Interviewer: The site on this CMP/dCMP-type deaminase domain-containing protein has a single aromatic residue, a tryptophan. Here are the sequences.

Target: MRYLSGSEEKKALEYLTKVTQIALSSTCERSRCGSIIVQNDEIIGSGFNSPPQNKEESRRCSDPKESYHKKVKDTTCCVHAEQRAIIDALRNNSNQLSSSRLYFIRVDEDGIPLHAGKPYCTICSKMALDVGIEEFVLWHEDGICVYDTNEYNTLSFQYSE

Starting minibinder, 68 residues: SVERYARRALAIAYLYFGKRADEFKERLEELGKDPDVTEEDVERLFDATLDEYLPEDEKRAAMAALRN

Folding the sequences together gives this model.
């Protein structure tokens, strides 16, 4: 992983601003997120997290998790922002996914962007590896950090507090 | 809406100048007490706040982000 500085940092701030605006559209009650995928200075896919098809009748965020049978996987009702960005890129720009870069932002209830914690999403990083996304960008308290997607995947399986 | 535009401006402020955006948040809350507030009023406040915290090139980038 590496932290960005200078012109790279300024460029990433422009993309994180766009991702933040996308995250403002999220209807997720627990964690409102946005993601974009960039290749050659073009956004090739974008998404925010919400219930499947953006249908409120599919929302399950209020369900008590203990009410589900142990075979029920995954109990998160919302499609992840990263998953949607990948699906969007596959629909519209599939030939541009190889060696692309994914950006992620979470916002709070008021729409204020939040610093990311350590890599934790195994399902998102597995999908990103399969489609050829080369890098994940997170906004940490210490700065804008770029991970190789393989590194992000390894760290996500090693997540601990 | 003016409220949505103000939330967008606030989000950009936190990305560009971090916790100093708390002061902008307070100014936005004061501005919002006027029921006739417009998006232009929000934009003017944002521009004035940028003058306090950012060098000229970063100020232009942040203002362009709000307007797009």

What surrounds that tryptophan?

Designer: The target's W139 lies in a strand, near a helical face running from K10 to S25 and a loop from D110 to P113. The structures here are models, and every effect on binding comes from a calculation, not an experiment.

The binder mainly presents helix 1. Its L15 lies against the target's T17, P113 and W139, its Y14 against I112 and P113, and its Y16 against L13. From helix 4, binder D57 forms a salt bridge with target K10.

Interviewer: Substitutions are all in the binder, and each step is compared with the best design so far. What does I12Q do in helix 1?

Designer: It is predicted to be damaging. I12 rests against the target's T17, and with glutamine the complex has no reliable model. Replacing a branched hydrocarbon with a flexible, polar side chain probably spoils that nonpolar contact.

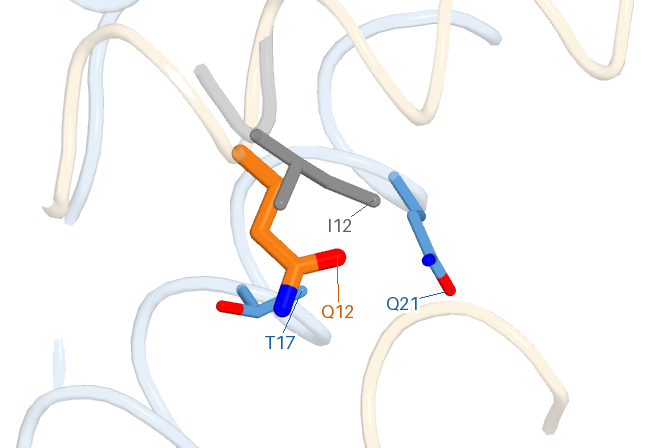
Binder I12Q near target T17 and Q21, with the old side chain gray, the new one orange and target residues blue. Dashes in these pictures mark polar contacts in a single prediction; only those that persist from model to model count as bonds in the text.

Interviewer: What about Y14N together with L15V, in the same helix?

Designer: The modelled interaction gets much weaker. These residues cover the target's I112, P113, T17 and W139, and the variant cannot be placed with confidence. Both replacements are smaller and asparagine is polar, so lost hydrophobic coverage is a likely cause, though I can't divide the blame between them.

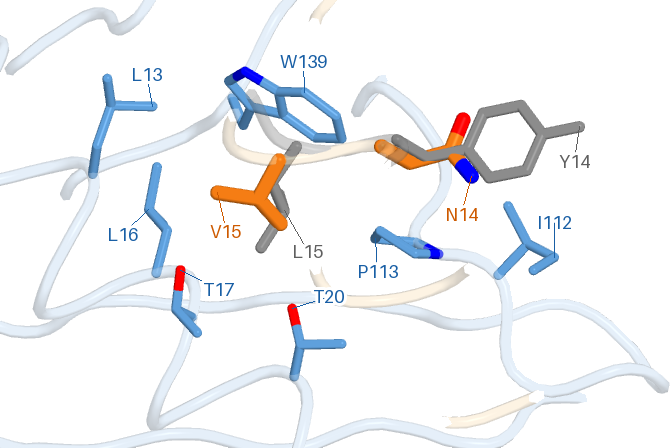
Y14N and L15V with target L13, L16, T17, T20, I112, P113 and W139.

Interviewer: And A65G, in helix 4?

Designer: The calculation strongly favors it. The alanine only grazes the target's T17, whereas the glycine makes a backbone hydrogen bond to Q21. Glycine usually costs a helix some stability, but removing the methyl group may let this backbone approach the target more closely. A65G is carried forward.

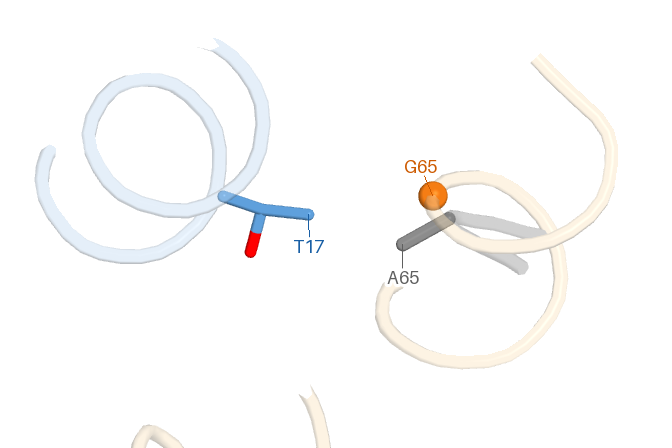
A65G beside target T17.

Interviewer: Back in helix 1, how does Y14L fare?

Designer: It is disfavored by the calculation. Tyrosine spans the target's I112 and P113, while leucine keeps only P113. Binder R8 gains contact with Q21 and binder A11 with P113, but that does not compensate. The broad ring seems to cover this loop better, so Y14 stays.

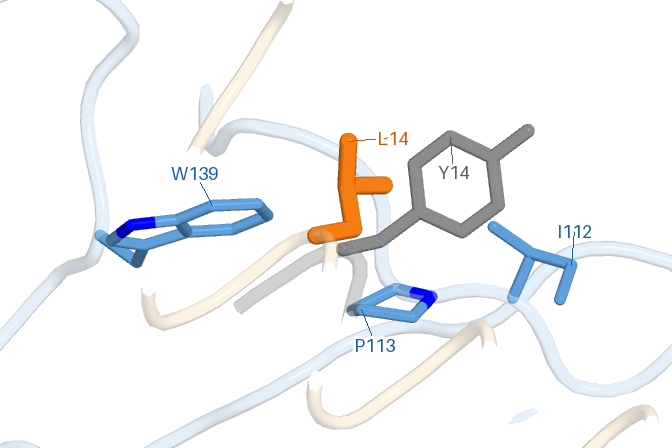
Y14L with target I112, P113 and W139.

Interviewer: What happens with R7K and F17I, both in helix 1?

Designer: Together they are predicted to be advantageous. R7, which initially hydrogen-bonds to the backbone of target D110, only brushes that residue by now, and the lysine has no lasting partner. Neither residue at binder position 17 keeps contact with the target. The contacts don't explain the gain, and neither substitution can take sole credit. Both are kept.

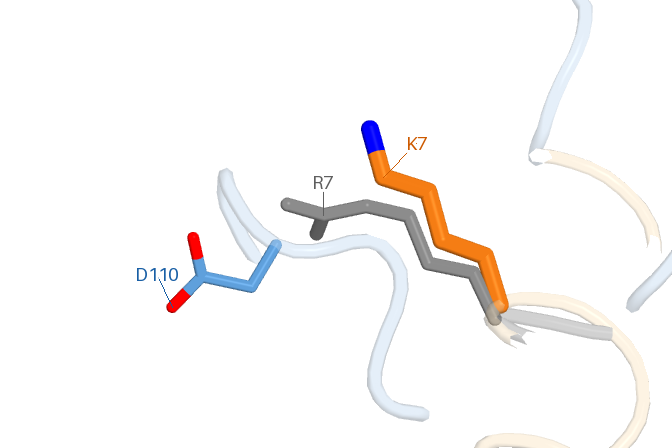
R7K near target D110.

Interviewer: And R8S, next door?

Designer: The modelled interaction gets stronger. The long arginine only skims the target's Q21 and L24, while serine hydrogen-bonds to Q21. A short hydroxyl-bearing side chain may suit that nearby amide and let the helix settle. Consistent with this, binder L15 now also reaches target L16, and binder K25 forms a salt bridge with D110. R8S joins the best design so far.

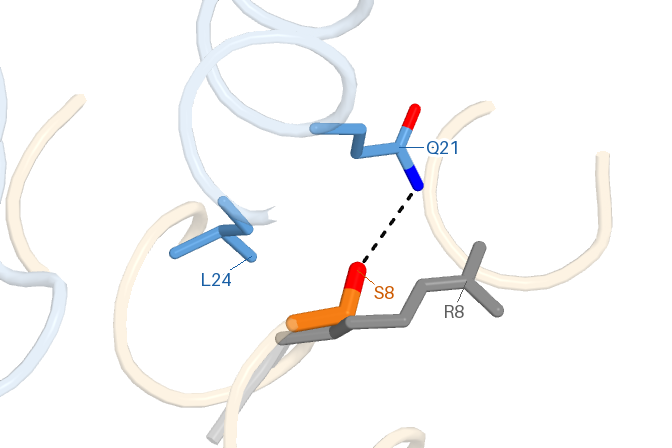
R8S with target Q21 and L24.

Interviewer: What does Y14R do?

Designer: It is predicted to be damaging. Arginine still lies along the target's I112 and P113, and binder L10 gains contact with I112. However, the hydrogen bond from binder S8 to Q21 and the salt bridge from binder K25 to D110 both disappear. Reaching the loop is apparently not enough, and the rigid ring may help hold the wider interface in position. Tyrosine remains.

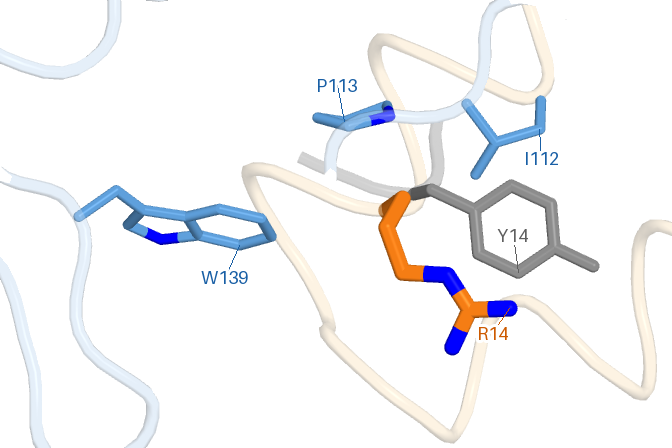
Y14R with target I112, P113 and W139.

Interviewer: How about R4Q, near the start of helix 1?

Designer: The calculation finds it neutral. R4 has only glancing contact with the target's Q21 and S25, and glutamine has nothing persistent. That edge contact seems to contribute little. Like any step that merely ties, this one is not carried forward.

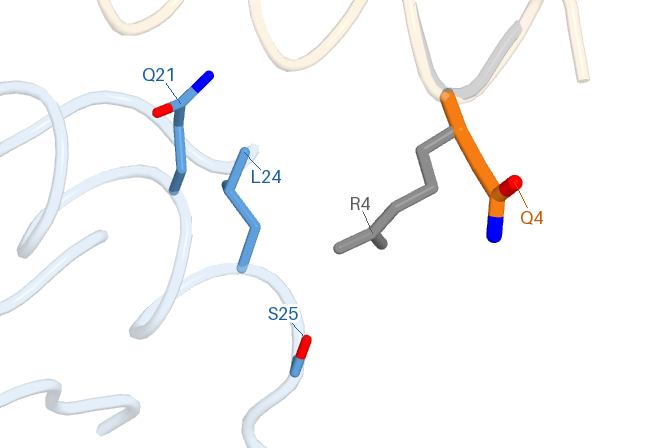
R4Q near target Q21, L24 and S25.

Interviewer: In helix 2, what comes of K25R with R27Q?

Designer: The pair is predicted to be tolerated, with no real gain. Arginine preserves the lysine's salt bridge to target D110, and binder L10 picks up contact with I112. Position 27 has no regular target partner before or after.

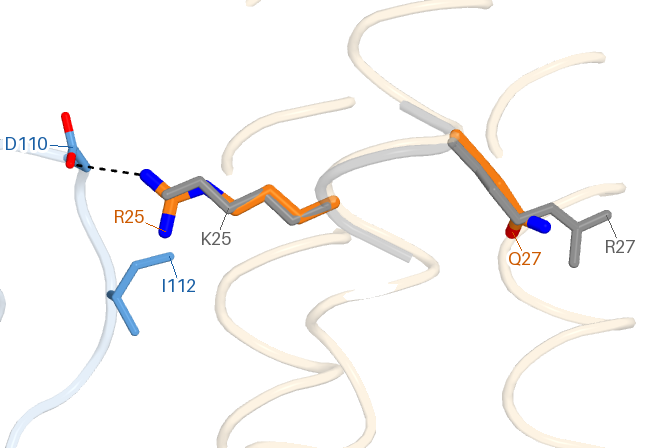
K25R and R27Q with target D110 and I112.

Interviewer: And K25R by itself?

Designer: The modelled interaction is again essentially unchanged. The D110 salt bridge persists and the contact between binder L10 and target I112 reappears. Either positive side chain appears to serve this aspartate, and the design keeps its lysine.

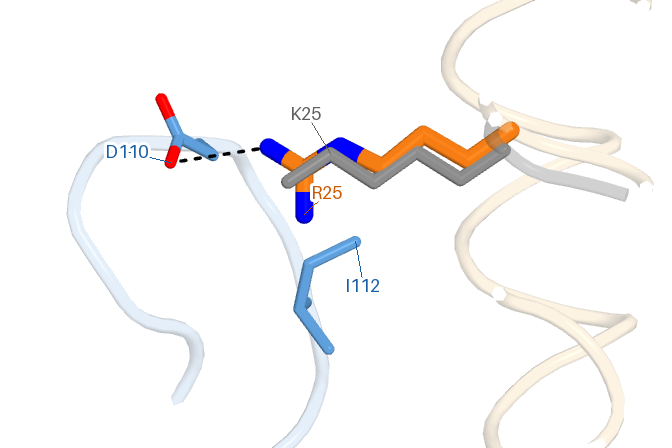
K25R with target D110 and I112.

Interviewer: What about E58Q and L66F in helix 4?

Designer: The calculation disfavors that combination. Position 58 lies against the target's K10 either way, and position 66 only grazes Q21 either way. Removing a negative charge beside a lysine could reduce attraction, or the bulkier phenylalanine could fit awkwardly. The contacts don't settle it, and neither substitution is kept.

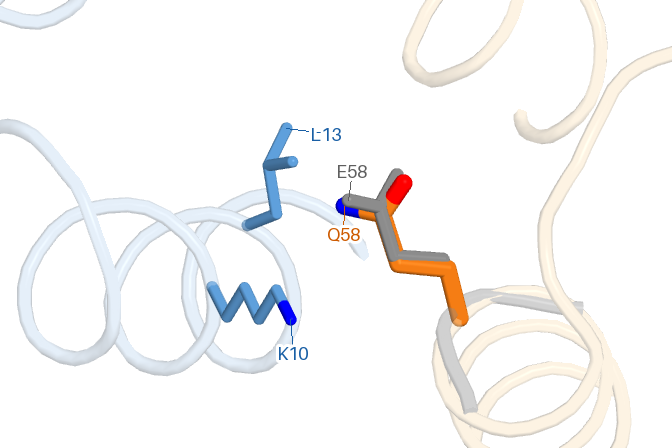
E58Q with target K10 and L13.

Interviewer: What is the effect of A11M, in the middle of helix 1?

Designer: It is predicted to be severely damaging. Alanine lightly touches the target's T20, L24, G111 and P113, and methionine makes fuller contact with all of them. That might sound helpful, but this position faces the spot where the target's helix and loop meet. I infer that there is room for a methyl group, while a long side chain wedges the partners out of their preferred fit. Alanine stays.

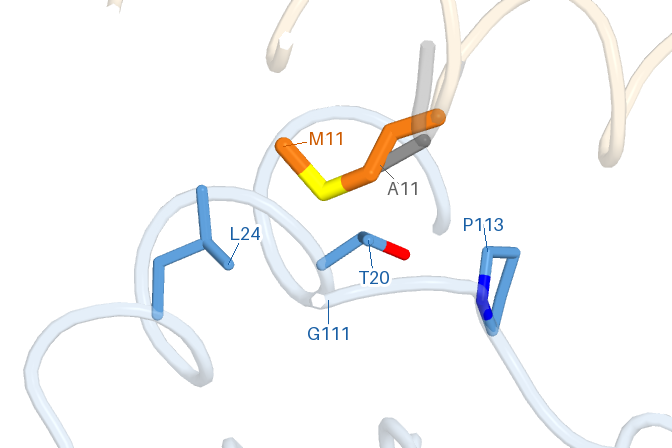
A11M among target T20, L24, G111 and P113.

Interviewer: And the charge reversal E29R, in helix 2?

Designer: It makes no appreciable difference to the calculation. Neither side chain engages the target consistently, which probably explains why the charge matters so little.

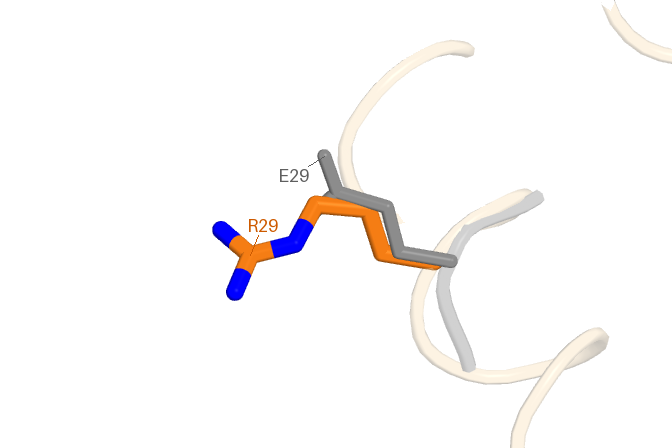
E29R, with no target residue close enough to be drawn.

Interviewer: How does A64R fare in helix 4?

Designer: It is predicted to be tolerated, without an advantage. Alanine has no stable contact, while arginine reaches the target's E14 and forms a salt bridge. At the rim of an interface, such a pair may only repay the cost of displacing water and restraining a flexible side chain. The alanine is retained.

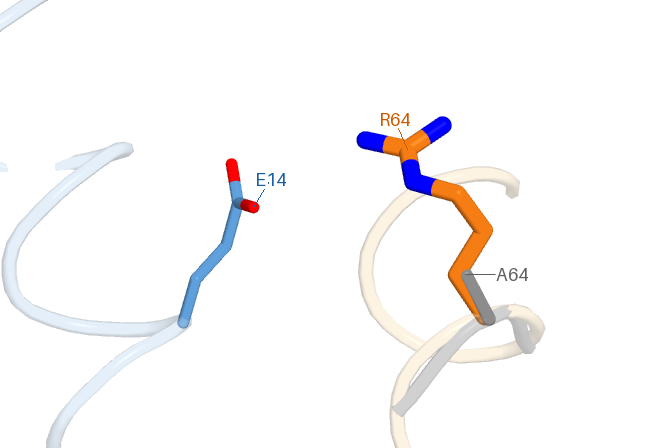
A64R with target E14.

Interviewer: What about Y16W in helix 1?

Designer: The modelled interaction stays about as strong. Tryptophan keeps the tyrosine's contact with target L13, extends to E14 and hydrogen-bonds to T17. Elsewhere, binder L10 meets I112, binder I12 meets Q21, and binder E58 forms a salt bridge with K10, but the bridge from binder K25 to D110 is lost. The gains and the loss may offset each other. Either ring is accommodated, and tyrosine stays.

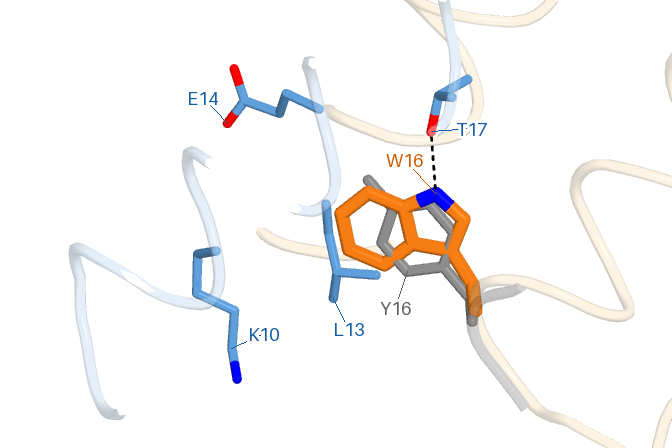
Y16W with target K10, L13, E14 and T17.

Interviewer: What if K7R restores the original arginine?

Designer: That is neutral in the calculation. In the current model, both side chains just brush the target's L24. This hints that F17I matters more than R7K in their earlier joint gain, although the design has since acquired R8S, so the comparison is imperfect. K7 is kept.

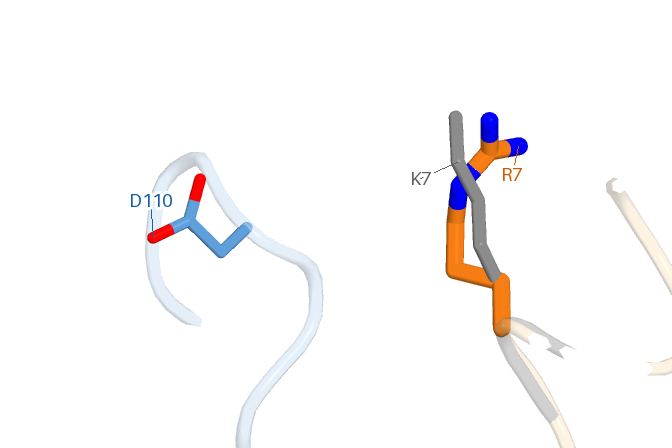
K7R near target D110.

Interviewer: And K25R with D47S, which is in helix 3?

Designer: The prediction hardly moves. Arginine maintains the salt bridge to target D110, and binder L10 again meets I112. Position 47 has no sustained contact with the target as aspartate or serine, so its charge seems dispensable.

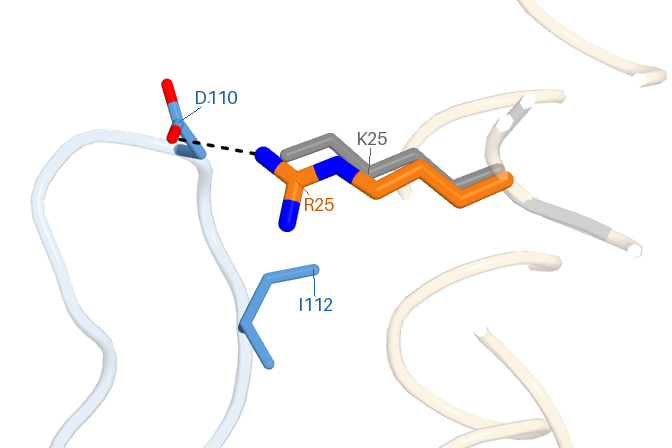
K25R with target D110 and I112.

Interviewer: What about K25R with R60Q, in helix 4?

Designer: This pair is also predicted to be tolerated but no better. The D110 bridge holds, the contact between binder L10 and target I112 returns, and neither residue at position 60 has a regular partner. The best design so far is unchanged.

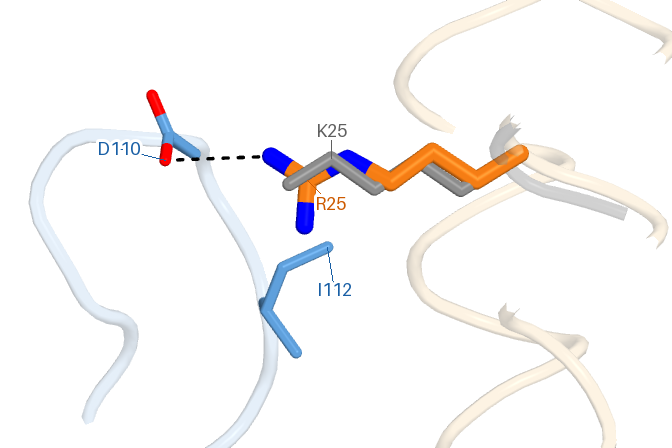
K25R beside target D110 and I112.

Interviewer: What does L15R do in helix 1?

Designer: The modelled interaction becomes far weaker. Leucine nestles among the target's L16, T17, P113 and W139, and with arginine no dependable arrangement emerges. A long, charged side chain probably cannot enter this largely nonpolar pocket without crowding it or burying an unpaired charge. Leucine is retained.

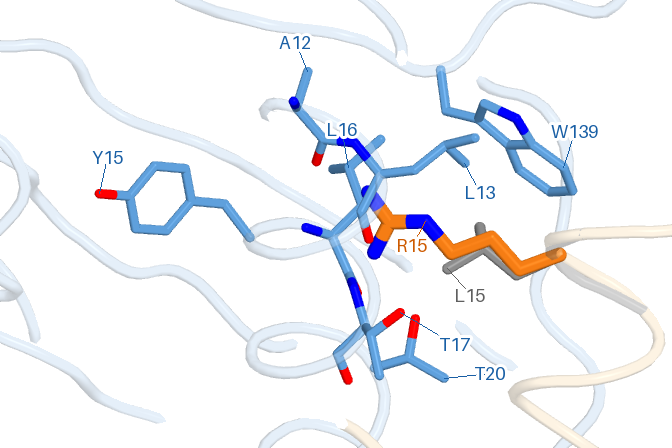
L15R laid onto the earlier design's pose, with target A12, L13, Y15, L16, T17, T20 and W139.

Interviewer: Which design comes out best overall?

Designer: The one carrying R7K, R8S, F17I and A65G. Its interface is confidently modelled, and its predicted binding is far stronger than that of the starting design.

Final sequence: SVERYAKSALAIAYLYIGKRADEFKERLEELGKDPDVTEEDVERLFDATLDEYLPEDEKRAAMAGLRN

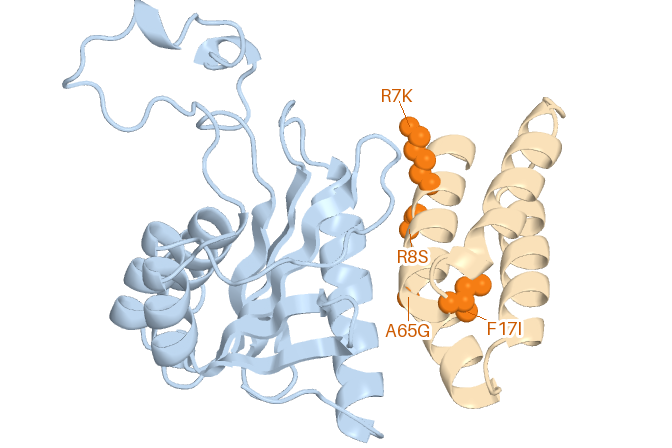
The whole final complex, with the target pale blue, the binder pale orange and side chains that differ from the start as orange spheres.

Interviewer: So what does this target want from a binder?

Designer: The predictions favor a largely hydrophobic face on helix 1. Binder L15 fills the pocket beside target W139, I12 rests on T17, the Y14 ring covers I112 and P113, and tyrosine or tryptophan at position 16 lies on L13.

They also favor small residues where the partners come close: alanine at binder position 11, and serine at 8 and glycine at 65, which hydrogen-bond to target Q21 through side chain and backbone respectively. Around the edge, the models pair lysine or arginine at binder position 25 with target D110, and place the acidic binder residues D57 and E58 beside target K10.

The calculations argue against glutamine at binder position 12, a charge at 15, bulk at 11 and loss of the ring at 14. An extra salt bridge at the rim, or a charge change away from the target, brings no predicted gain.